# Designing a minibinder against HypA

The hydrogenase maturation factor HypA from Actinomycetes poses a problem of mixed chemistry. Its binding site spans helices, strands and loops, with hydrophobic side chains lying among acids and histidines, so a binder has to cover nonpolar surface without stranding polar groups.

Target sequence: MHETGLSQAIVDAVVRRAAGRRVTGLRVRIGGHPVDPDVVTQGIQLAAAGTVAADTAVDLVLEPMTVACHECGRSGPVDDHLAMVACPRCGGVDIAVTGSDDVVLESITVENLEVGAL

Starting binder, 91 residues: SDERAREMLEILKEKFEAYREYVFRRLAEEASGDGDDGGKVRFLSPSFSRDYLKAMRRVLRVLAAQAKSEELKEEIRELIDDVNDLLDILA

The two are predicted to dock like this:
Amino acid sequence: MHETGLSQAIVDAVVRRAAGRRVTGLRVRIGGHPVDPDVVTQGIQLAAAGTVAADTAVDLVLEPMTVACHECGRSGPVDDHLAMVACPRCGGVDIAVTGSDDVVLESITVENLEVGAL
Amino acid sequence: SDERAREMLEILKEKFEAYREYVFRRLAEEASGDGDDGGKVRFLSPSFSRDYLKAMRRVLRVLAAQAKSEELKEEIRELIDDVNDLLDILA
Repeated sequence: MHETGLSQAIVDAVVRRAAGRRVTGLRVRIGGHPVDPDVVTQGIQLAAAGTVAADTAVDLVLEPMTVACHECGRSGPVDDHLAMVACPRCGGVDIAVTGSDDVVLESITVENLEVGAL
Repeated sequence: SDERAREMLEILKEKFEAYREYVFRRLAEEASGDGDDGGKVRFLSPSFSRDYLKAMRRVLRVLAAQAKSEELKEEIRELIDDVNDLLDILA
């Protein structure tokens, strides 16, 4: 599953906040099931080509979600999307999920000054 | 039993409806460009959302196969249709 639309949305927000300044770094926090950080970074770098962010460093923070089954008490990190729906231990669906699958642009760094995402 | 399957269906329906609202809220925020929550810009992860919804669809298909009442099977299929509609939006 490709993240090209997400990468473009992120870069659009970065460029908007840069206000014409050259972007040297950006930080993105990704919740949910682990993704390949190299693929995400490459998607952002491709989307940034030809913009003020073309040469940006990309700092990815991957934050996993956790699940707890209210029927059998099993809990742990989300390693599999199926485990968010049905407990692999007991088959129950009364699963509590902690954390978010949000993707967050945390901050950007522009030449000589870091600017927080607004 | 169909009693158990109905209990599971109601839980899955509530989870789906809550997640659908989350998806639409995030998409509306992205369209406006004002994902301003604490000064941070928030985006939906479409690949995560699709994988989660596909997992829900898989569980629902198993539940429909296990249900004995034709009425219950049809209710489960209606929820599967709703999941497919959201997946189409995210395609």

All structures and binding effects here were computed, and none was measured. Every mutation was made in the binder, starting from the baseline, the best design up to that point.

## 1. Positions 15, 48, 55 and 59

The mutations were K to E at position 15, F to Y at 48, A to H at 55 and V to A at 59. K15 had hydrogen-bonded to the target's I95 backbone, F48 had nestled among target H33, M65, H81, M84 and D101, and the other two had covered target H81, L82, V85 and A86.

Relative to the baseline, these mutations greatly weakened the predicted association. No reliable pose emerged, leaving the cause unresolved.

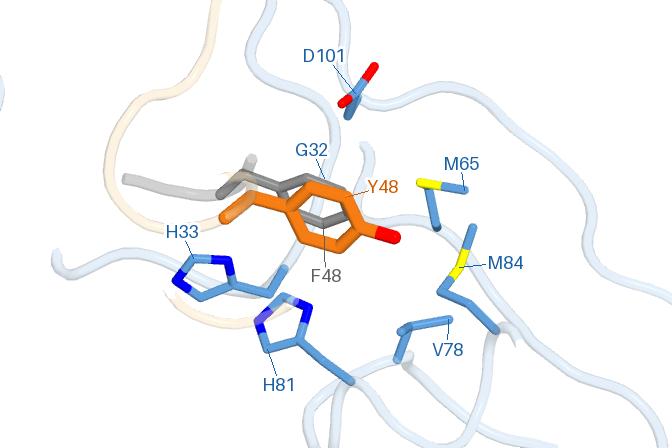
F to Y at position 48 near target H33, H81 and M84, with the old side chain gray, the new one orange and target residues blue. These views use one predicted model apiece and draw its polar contacts as dashes; the text goes by what most predictions agree on, which may be fewer bonds.

## 2. Positions 45, 46 and 47

This variant changed S to W at position 45, P to I at 46 and S to Y at 47. The serines had only grazed the target, and P46 had no lasting contact.

According to the prediction, it bound about as well as the baseline, which was kept. Y47 lay against target H2 and G5, but the pose shifted, and gains and losses elsewhere may have cancelled.

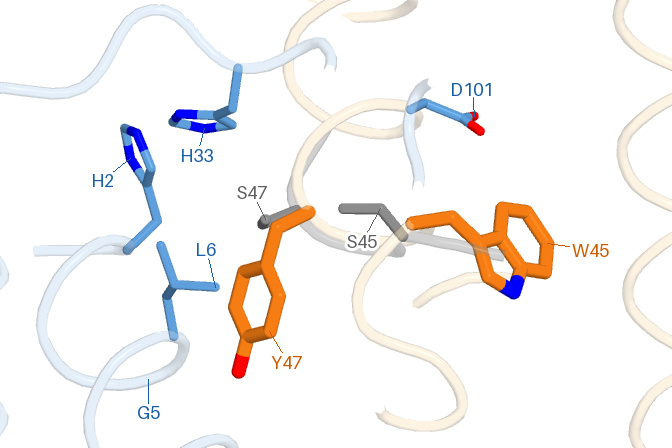
S to Y at position 47 and S to W at 45 near target H2, G5 and D101, with the old binder overlaid on the new pose.

## 3. Positions 4, 15, 39 and 55

The mutations were R to M at position 4, K to R at 15, G to V at 39 and A to T at 55. R4 had formed a salt bridge with target E71, K15 and G39 had bonded to target backbone, and A55 had touched target H81 and L82.

As a result, predicted affinity decreased. R15 found other backbone partners and T55 reached target V85, but these apparently did not offset losing the salt bridge, the G39 bond and binder M56's packing.

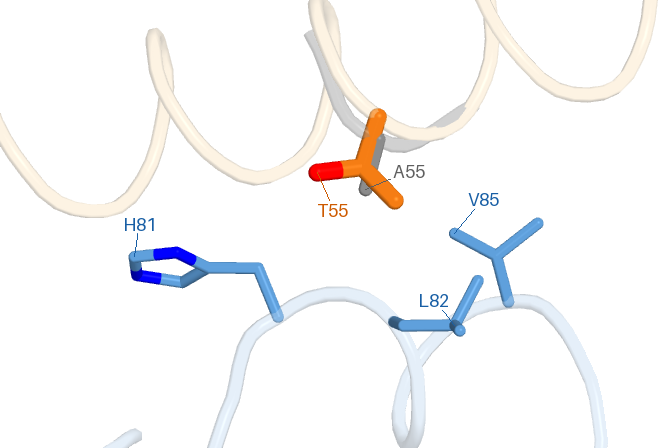
A to T at position 55 beside target H81, L82 and V85.

## 4. Positions 12, 42 and 43

This variant changed L to M at position 12, R to N at 42 and F to L at 43. L12 had touched target V93, and R42 had paired with target D102. F43 had filled a hydrophobic patch around target A9, I10 and V103, also bonding backbone to backbone with V103.

What followed for modelled binding was severe impairment. L43 retained only target A9, and neutral N42 lost the salt bridge, suggesting that the loop had come loose.

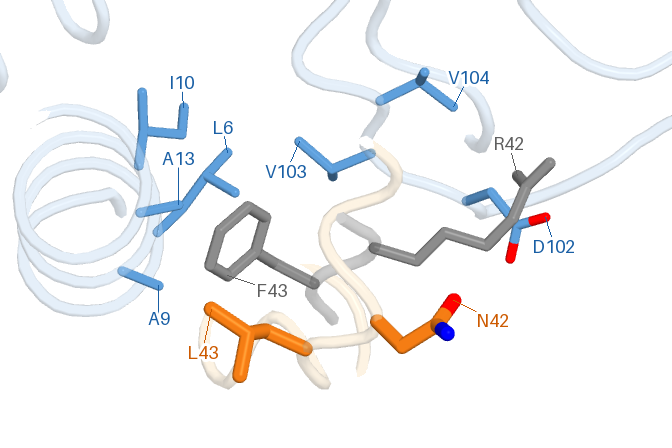
F to L at position 43 and R to N at 42 near target A9, I10, D102 and V103.

## 5. Positions 15, 47 and 48

The mutations were K to M at position 15, S to V at 47 and F to L at 48. K15 had bonded to target I95, S47 had brushed target E3, and F48 had sat between target H33 and H81.

Relative to the baseline, they weakened the predicted association. L48 no longer reached target M65 or H81, and M15 could not donate a side-chain hydrogen bond; either loss may have contributed.

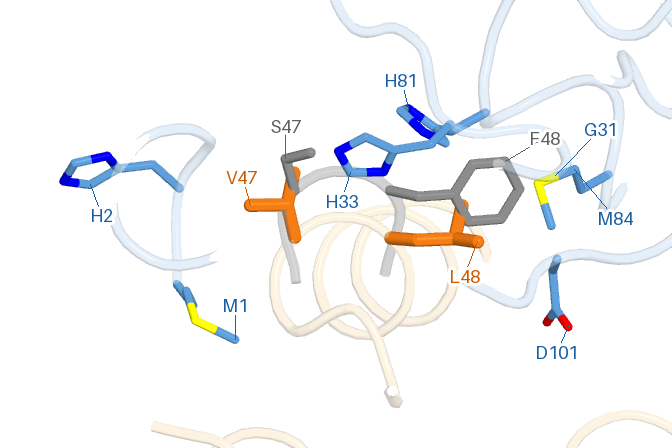
F to L at position 48 and S to V at 47 near target H2, H33, H81 and M84.

## 6. Positions 19, 48 and 51

This variant changed Y to R at position 19, F to H at 48 and D to G at 51. Y19 had hydrogen-bonded to target D101, while F48 and D51 had both leaned on target H81.

According to the prediction, it bound better, and it became the baseline. R19 formed a salt bridge with target D101, and H48 hydrogen-bonded to target H81 and D101 while still packing on H33 and M84. A polar ring plausibly suited this partly polar pocket, though no mutation was tested alone.

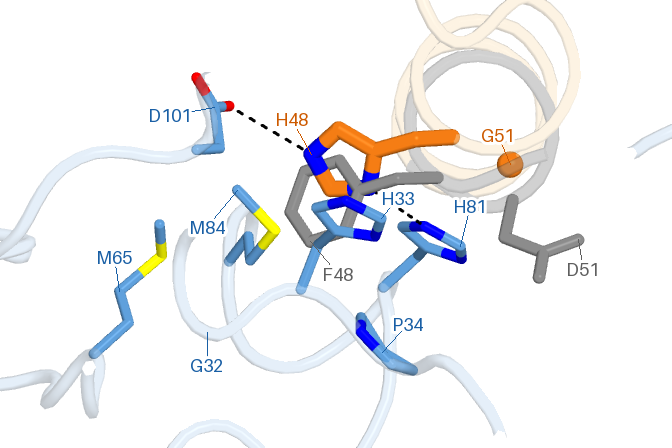
F to H at position 48 and D to G at 51 near target H33, H81, M84 and D101.

## 7. Positions 11, 43, 47 and 59

The mutations were I to H at position 11, F to I at 43, S to A at 47 and V to N at 59. I11 had rested on target V93 and D94, F43 on the hydrophobic patch and V59 on target V85. S47 had bonded to target E3.

As a result, predicted affinity fell sharply, and the model found no dependable pose. Polar groups at the formerly hydrophobic positions 11 and 59 were a possible cause.

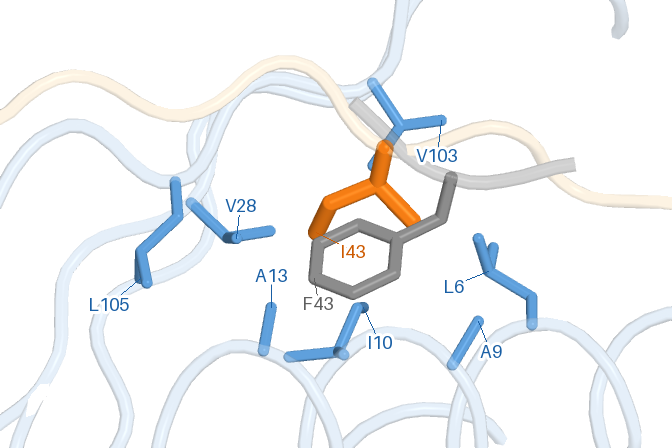
F to I at position 43 among target A9, I10, A13 and V103.

## 8. Positions 19, 42, 47 and 55

This variant changed R to Q at position 19, R to K at 42, S to A at 47 and A to G at 55. The arginines had paired with target D101 and D102, S47 with target E3, and A55 had touched target H81 and L82.

What followed for modelled binding was impairment. K42 preserved its salt bridge, so the likelier costs were Q19 losing its partner and the smaller A47 and G55 scarcely reaching the target.

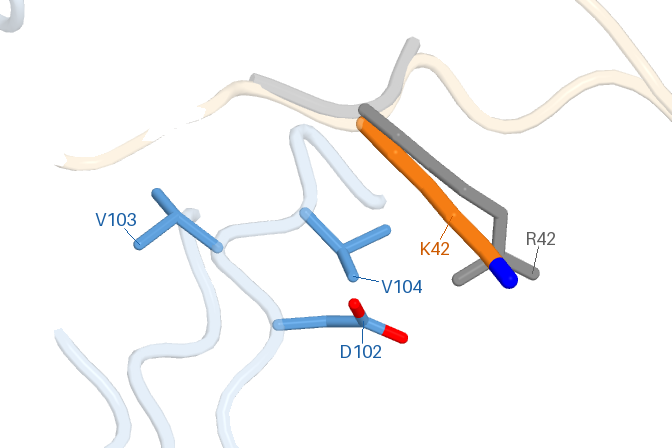
R to K at position 42 beside target D102.

## 9. Positions 8, 11, 50 and 56

The mutations were M to H at position 8, I to H at 11, R to V at 50 and M to S at 56. M8 and I11 had covered target V93, M56 had covered target V85, and R50 had no steady partner.

Relative to the baseline, they greatly weakened the predicted association. The histidines stayed on target V93, S56 hardly reached V85, and binder H48 lost its bonds to target H81. Polar side chains were probably poor covers for these valines.

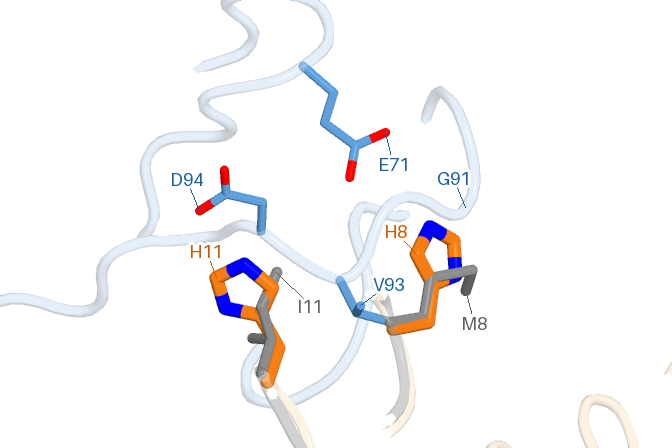
I to H at position 11 and M to H at 8 near target V93 and D94.

## 10. Positions 19, 48, 50 and 59

This variant changed R to N at position 19, H to N at 48, R to T at 50 and V to L at 59. R19 and H48 had shared target D101, R50 had been free, and V59 had touched target V85.

According to the prediction, it bound worse than the baseline. N48 made hydrogen bonds but stopped packing on target H33 and M84, N19 lost the salt bridge, and L59 only grazed the target. Hydrogen bonds apparently could not make up for these losses.

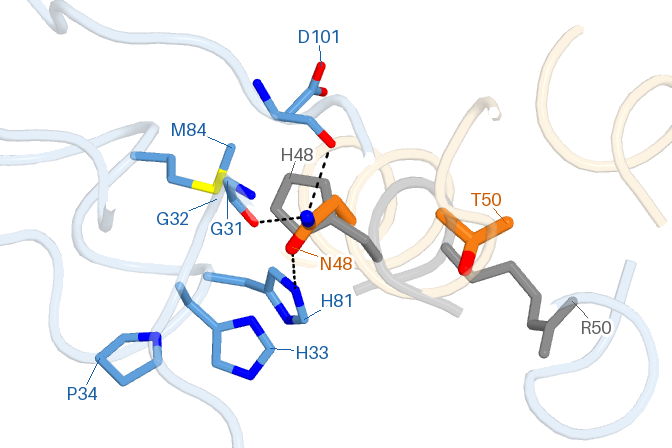
H to N at position 48 and R to T at 50, with target H33, H81, M84 and D101.

## 11. Positions 30, 43, 47 and 62

The mutations were E to W at position 30, F to I at 43, S to E at 47 and V to R at 62. E30 and V62 had no steady contacts, F43 had occupied the hydrophobic patch, and S47 had bonded to target E3.

As a result, predicted affinity increased, and this variant became the baseline. W30 spread over target D12, A13 and R16, while E47 packed on target H2 and G5 and bonded to the L6 backbone. The enlarged interface probably helped. R62 stayed free, and I43 kept most of the patch and the backbone bond, so isoleucine alone was unlikely to explain variant 7.

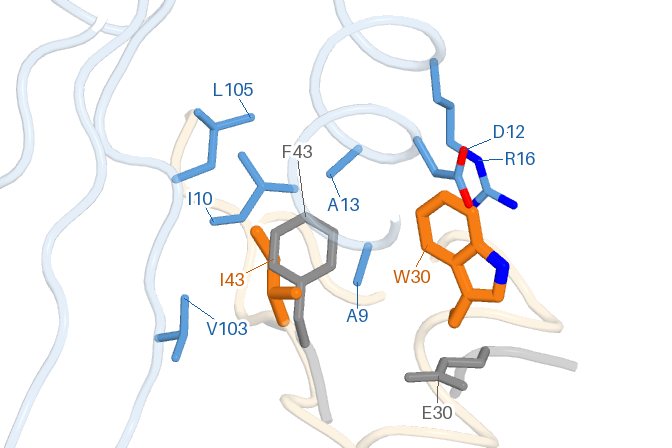
F to I at position 43 and E to W at 30 near target I10, D12, A13 and R16.

## 12. Positions 15, 38 and 47

This variant changed K to Q at position 15, G to K at 38 and E to N at 47. K15 and G38 had little or no contact, whereas E47 had engaged target H2, G5 and L6.

What followed for modelled binding was severe impairment. Q15 and N47 bonded to target backbone, but position 47 lost its packing and binder W30 lost much of its hold. The shorter, neutral asparagine may have fitted the target's N-terminus poorly.

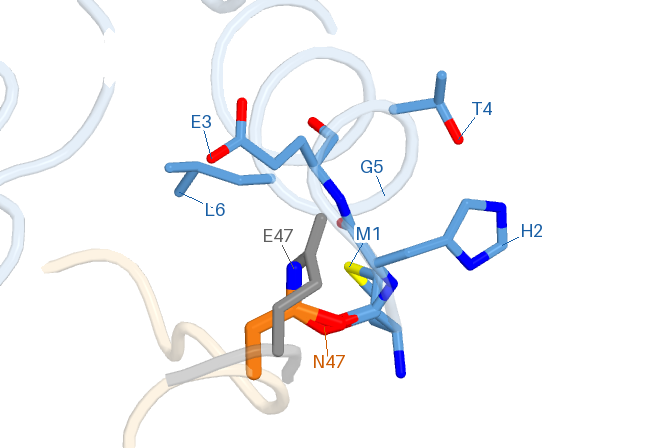
E to N at position 47 beside target H2, G5 and L6.

## 13. Positions 11, 48 and 55

The mutations were I to H at position 11, H to Y at 48 and A to S at 55. I11 had touched target V93 and D94, H48 had bonded to target H81 and D101, and A55 had touched target H81 and L82.

Relative to the baseline, they weakened the predicted association. H11 and S55 kept their neighbours, but Y48 packed without histidine's hydrogen bonds, a likely cost.

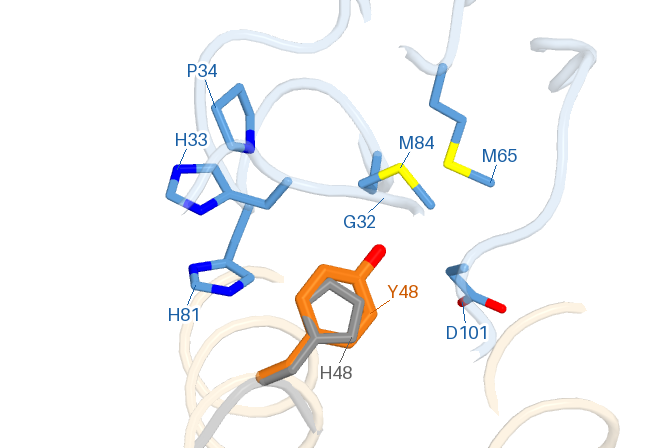
H to Y at position 48 among target H33, H81, M84 and D101.

## 14. Positions 4, 30, 33 and 40

This variant changed R to K at position 4, W to Y at 30, G to A at 33 and K to E at 40. R4 and K40 had paired with target E71 and E106, W30 had covered target D12, A13 and R16, and G33 had skimmed R16.

According to the prediction, it bound worse than the baseline. K4 kept its salt bridge, but Y30 touched only target R16, and E40 put a negative charge beside target E106. Repulsion and reduced coverage were both plausible causes.

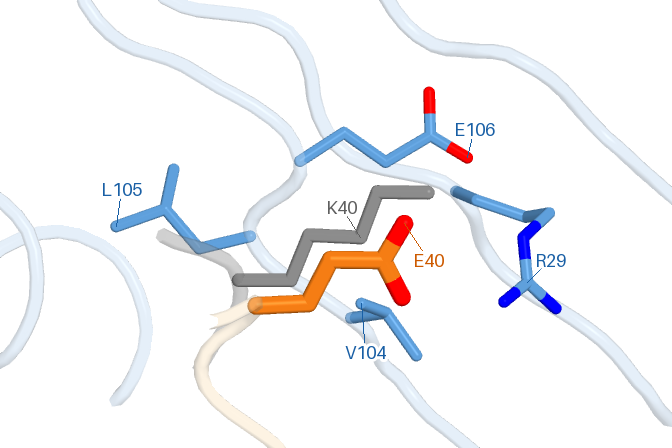
K to E at position 40 beside target V104 and E106.

## 15. Positions 26, 46 and 52

The mutations were R to H at position 26, P to V at 46 and Y to D at 52. R26 and P46 had only brushed the target, while Y52 had lain across target M84 and V85.

As a result, predicted affinity dropped steeply. D52 hardly reached either residue, and binder W30 and H48 lost contacts too. A short, charged side chain was probably ill suited to this nonpolar surface.

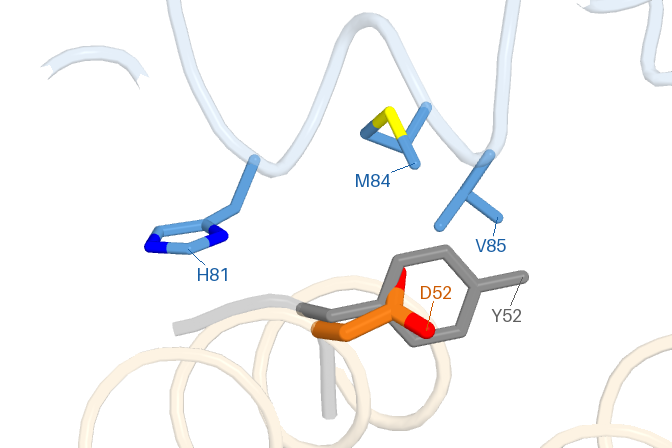
Y to D at position 52 near target H81, M84 and V85.

## 16. Positions 4, 47 and 55

This variant changed R to Y at position 4, E to Q at 47 and A to L at 55. R4 had paired with target E71, E47 had engaged the target's N-terminus, and A55 had fitted against target H81 and L82.

What followed for modelled binding was severe impairment. Y4 traded the salt bridge for a hydrogen bond, and Q47 retained only target G5. Binder M56 and V59 lost their packing on target V85, perhaps because bulky L55 displaced them.

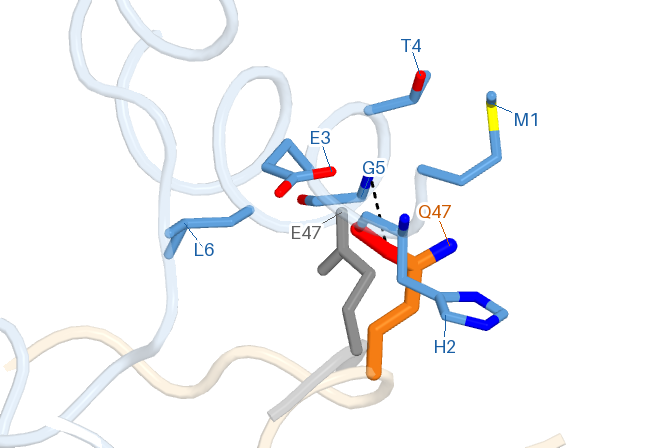
E to Q at position 47 beside target H2, G5 and L6.

## The final design

Variant 11, which also carried the mutations of variant 6, was the best overall. It was predicted to bind better than the starting design, with a confidently modelled interface.

Final binder: SDERAREMLEILKEKFEARREYVFRRLAEWASGDGDDGGKVRILSPEHSRGYLKAMRRVLRRLAAQAKSEELKEEIRELIDDVNDLLDILA

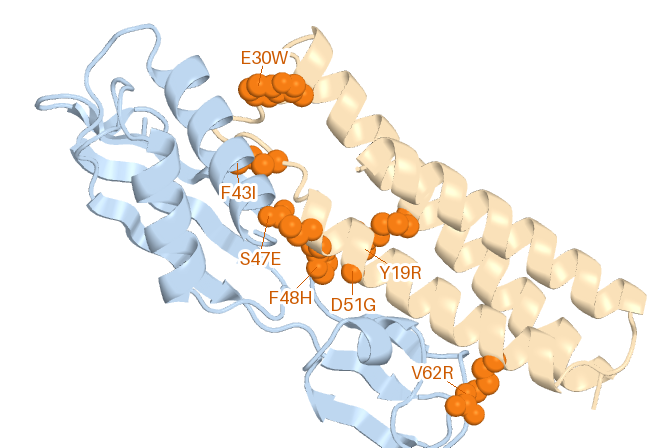
The final complex, with the target pale blue, the binder pale orange and side chains that differ from the start as orange spheres.

## What the target wants

Because mutations came in groups, individual preferences remain inferences. The predictions favored hydrophobic cover from binder positions 8, 11 and 12 on target V93, and from 52, 56 and 59 on target V85, with a small alanine at 55. In the loop, binder 41 and 43 paired with the target's strand, and I or F at 43 filled the neighbouring patch.

They also favored positive charges at binder 4, 19 and 40, facing target E71, D101 and E106. Histidine at 48 combined packing with hydrogen bonds, while tryptophan at 30 and glutamate at 47 extended the interface along the target's first helix.

The predictions argued against polar replacements over the valines, bulk at 55, leucine at 43, amides at 47, and removing or reversing the charges that face the target's acids.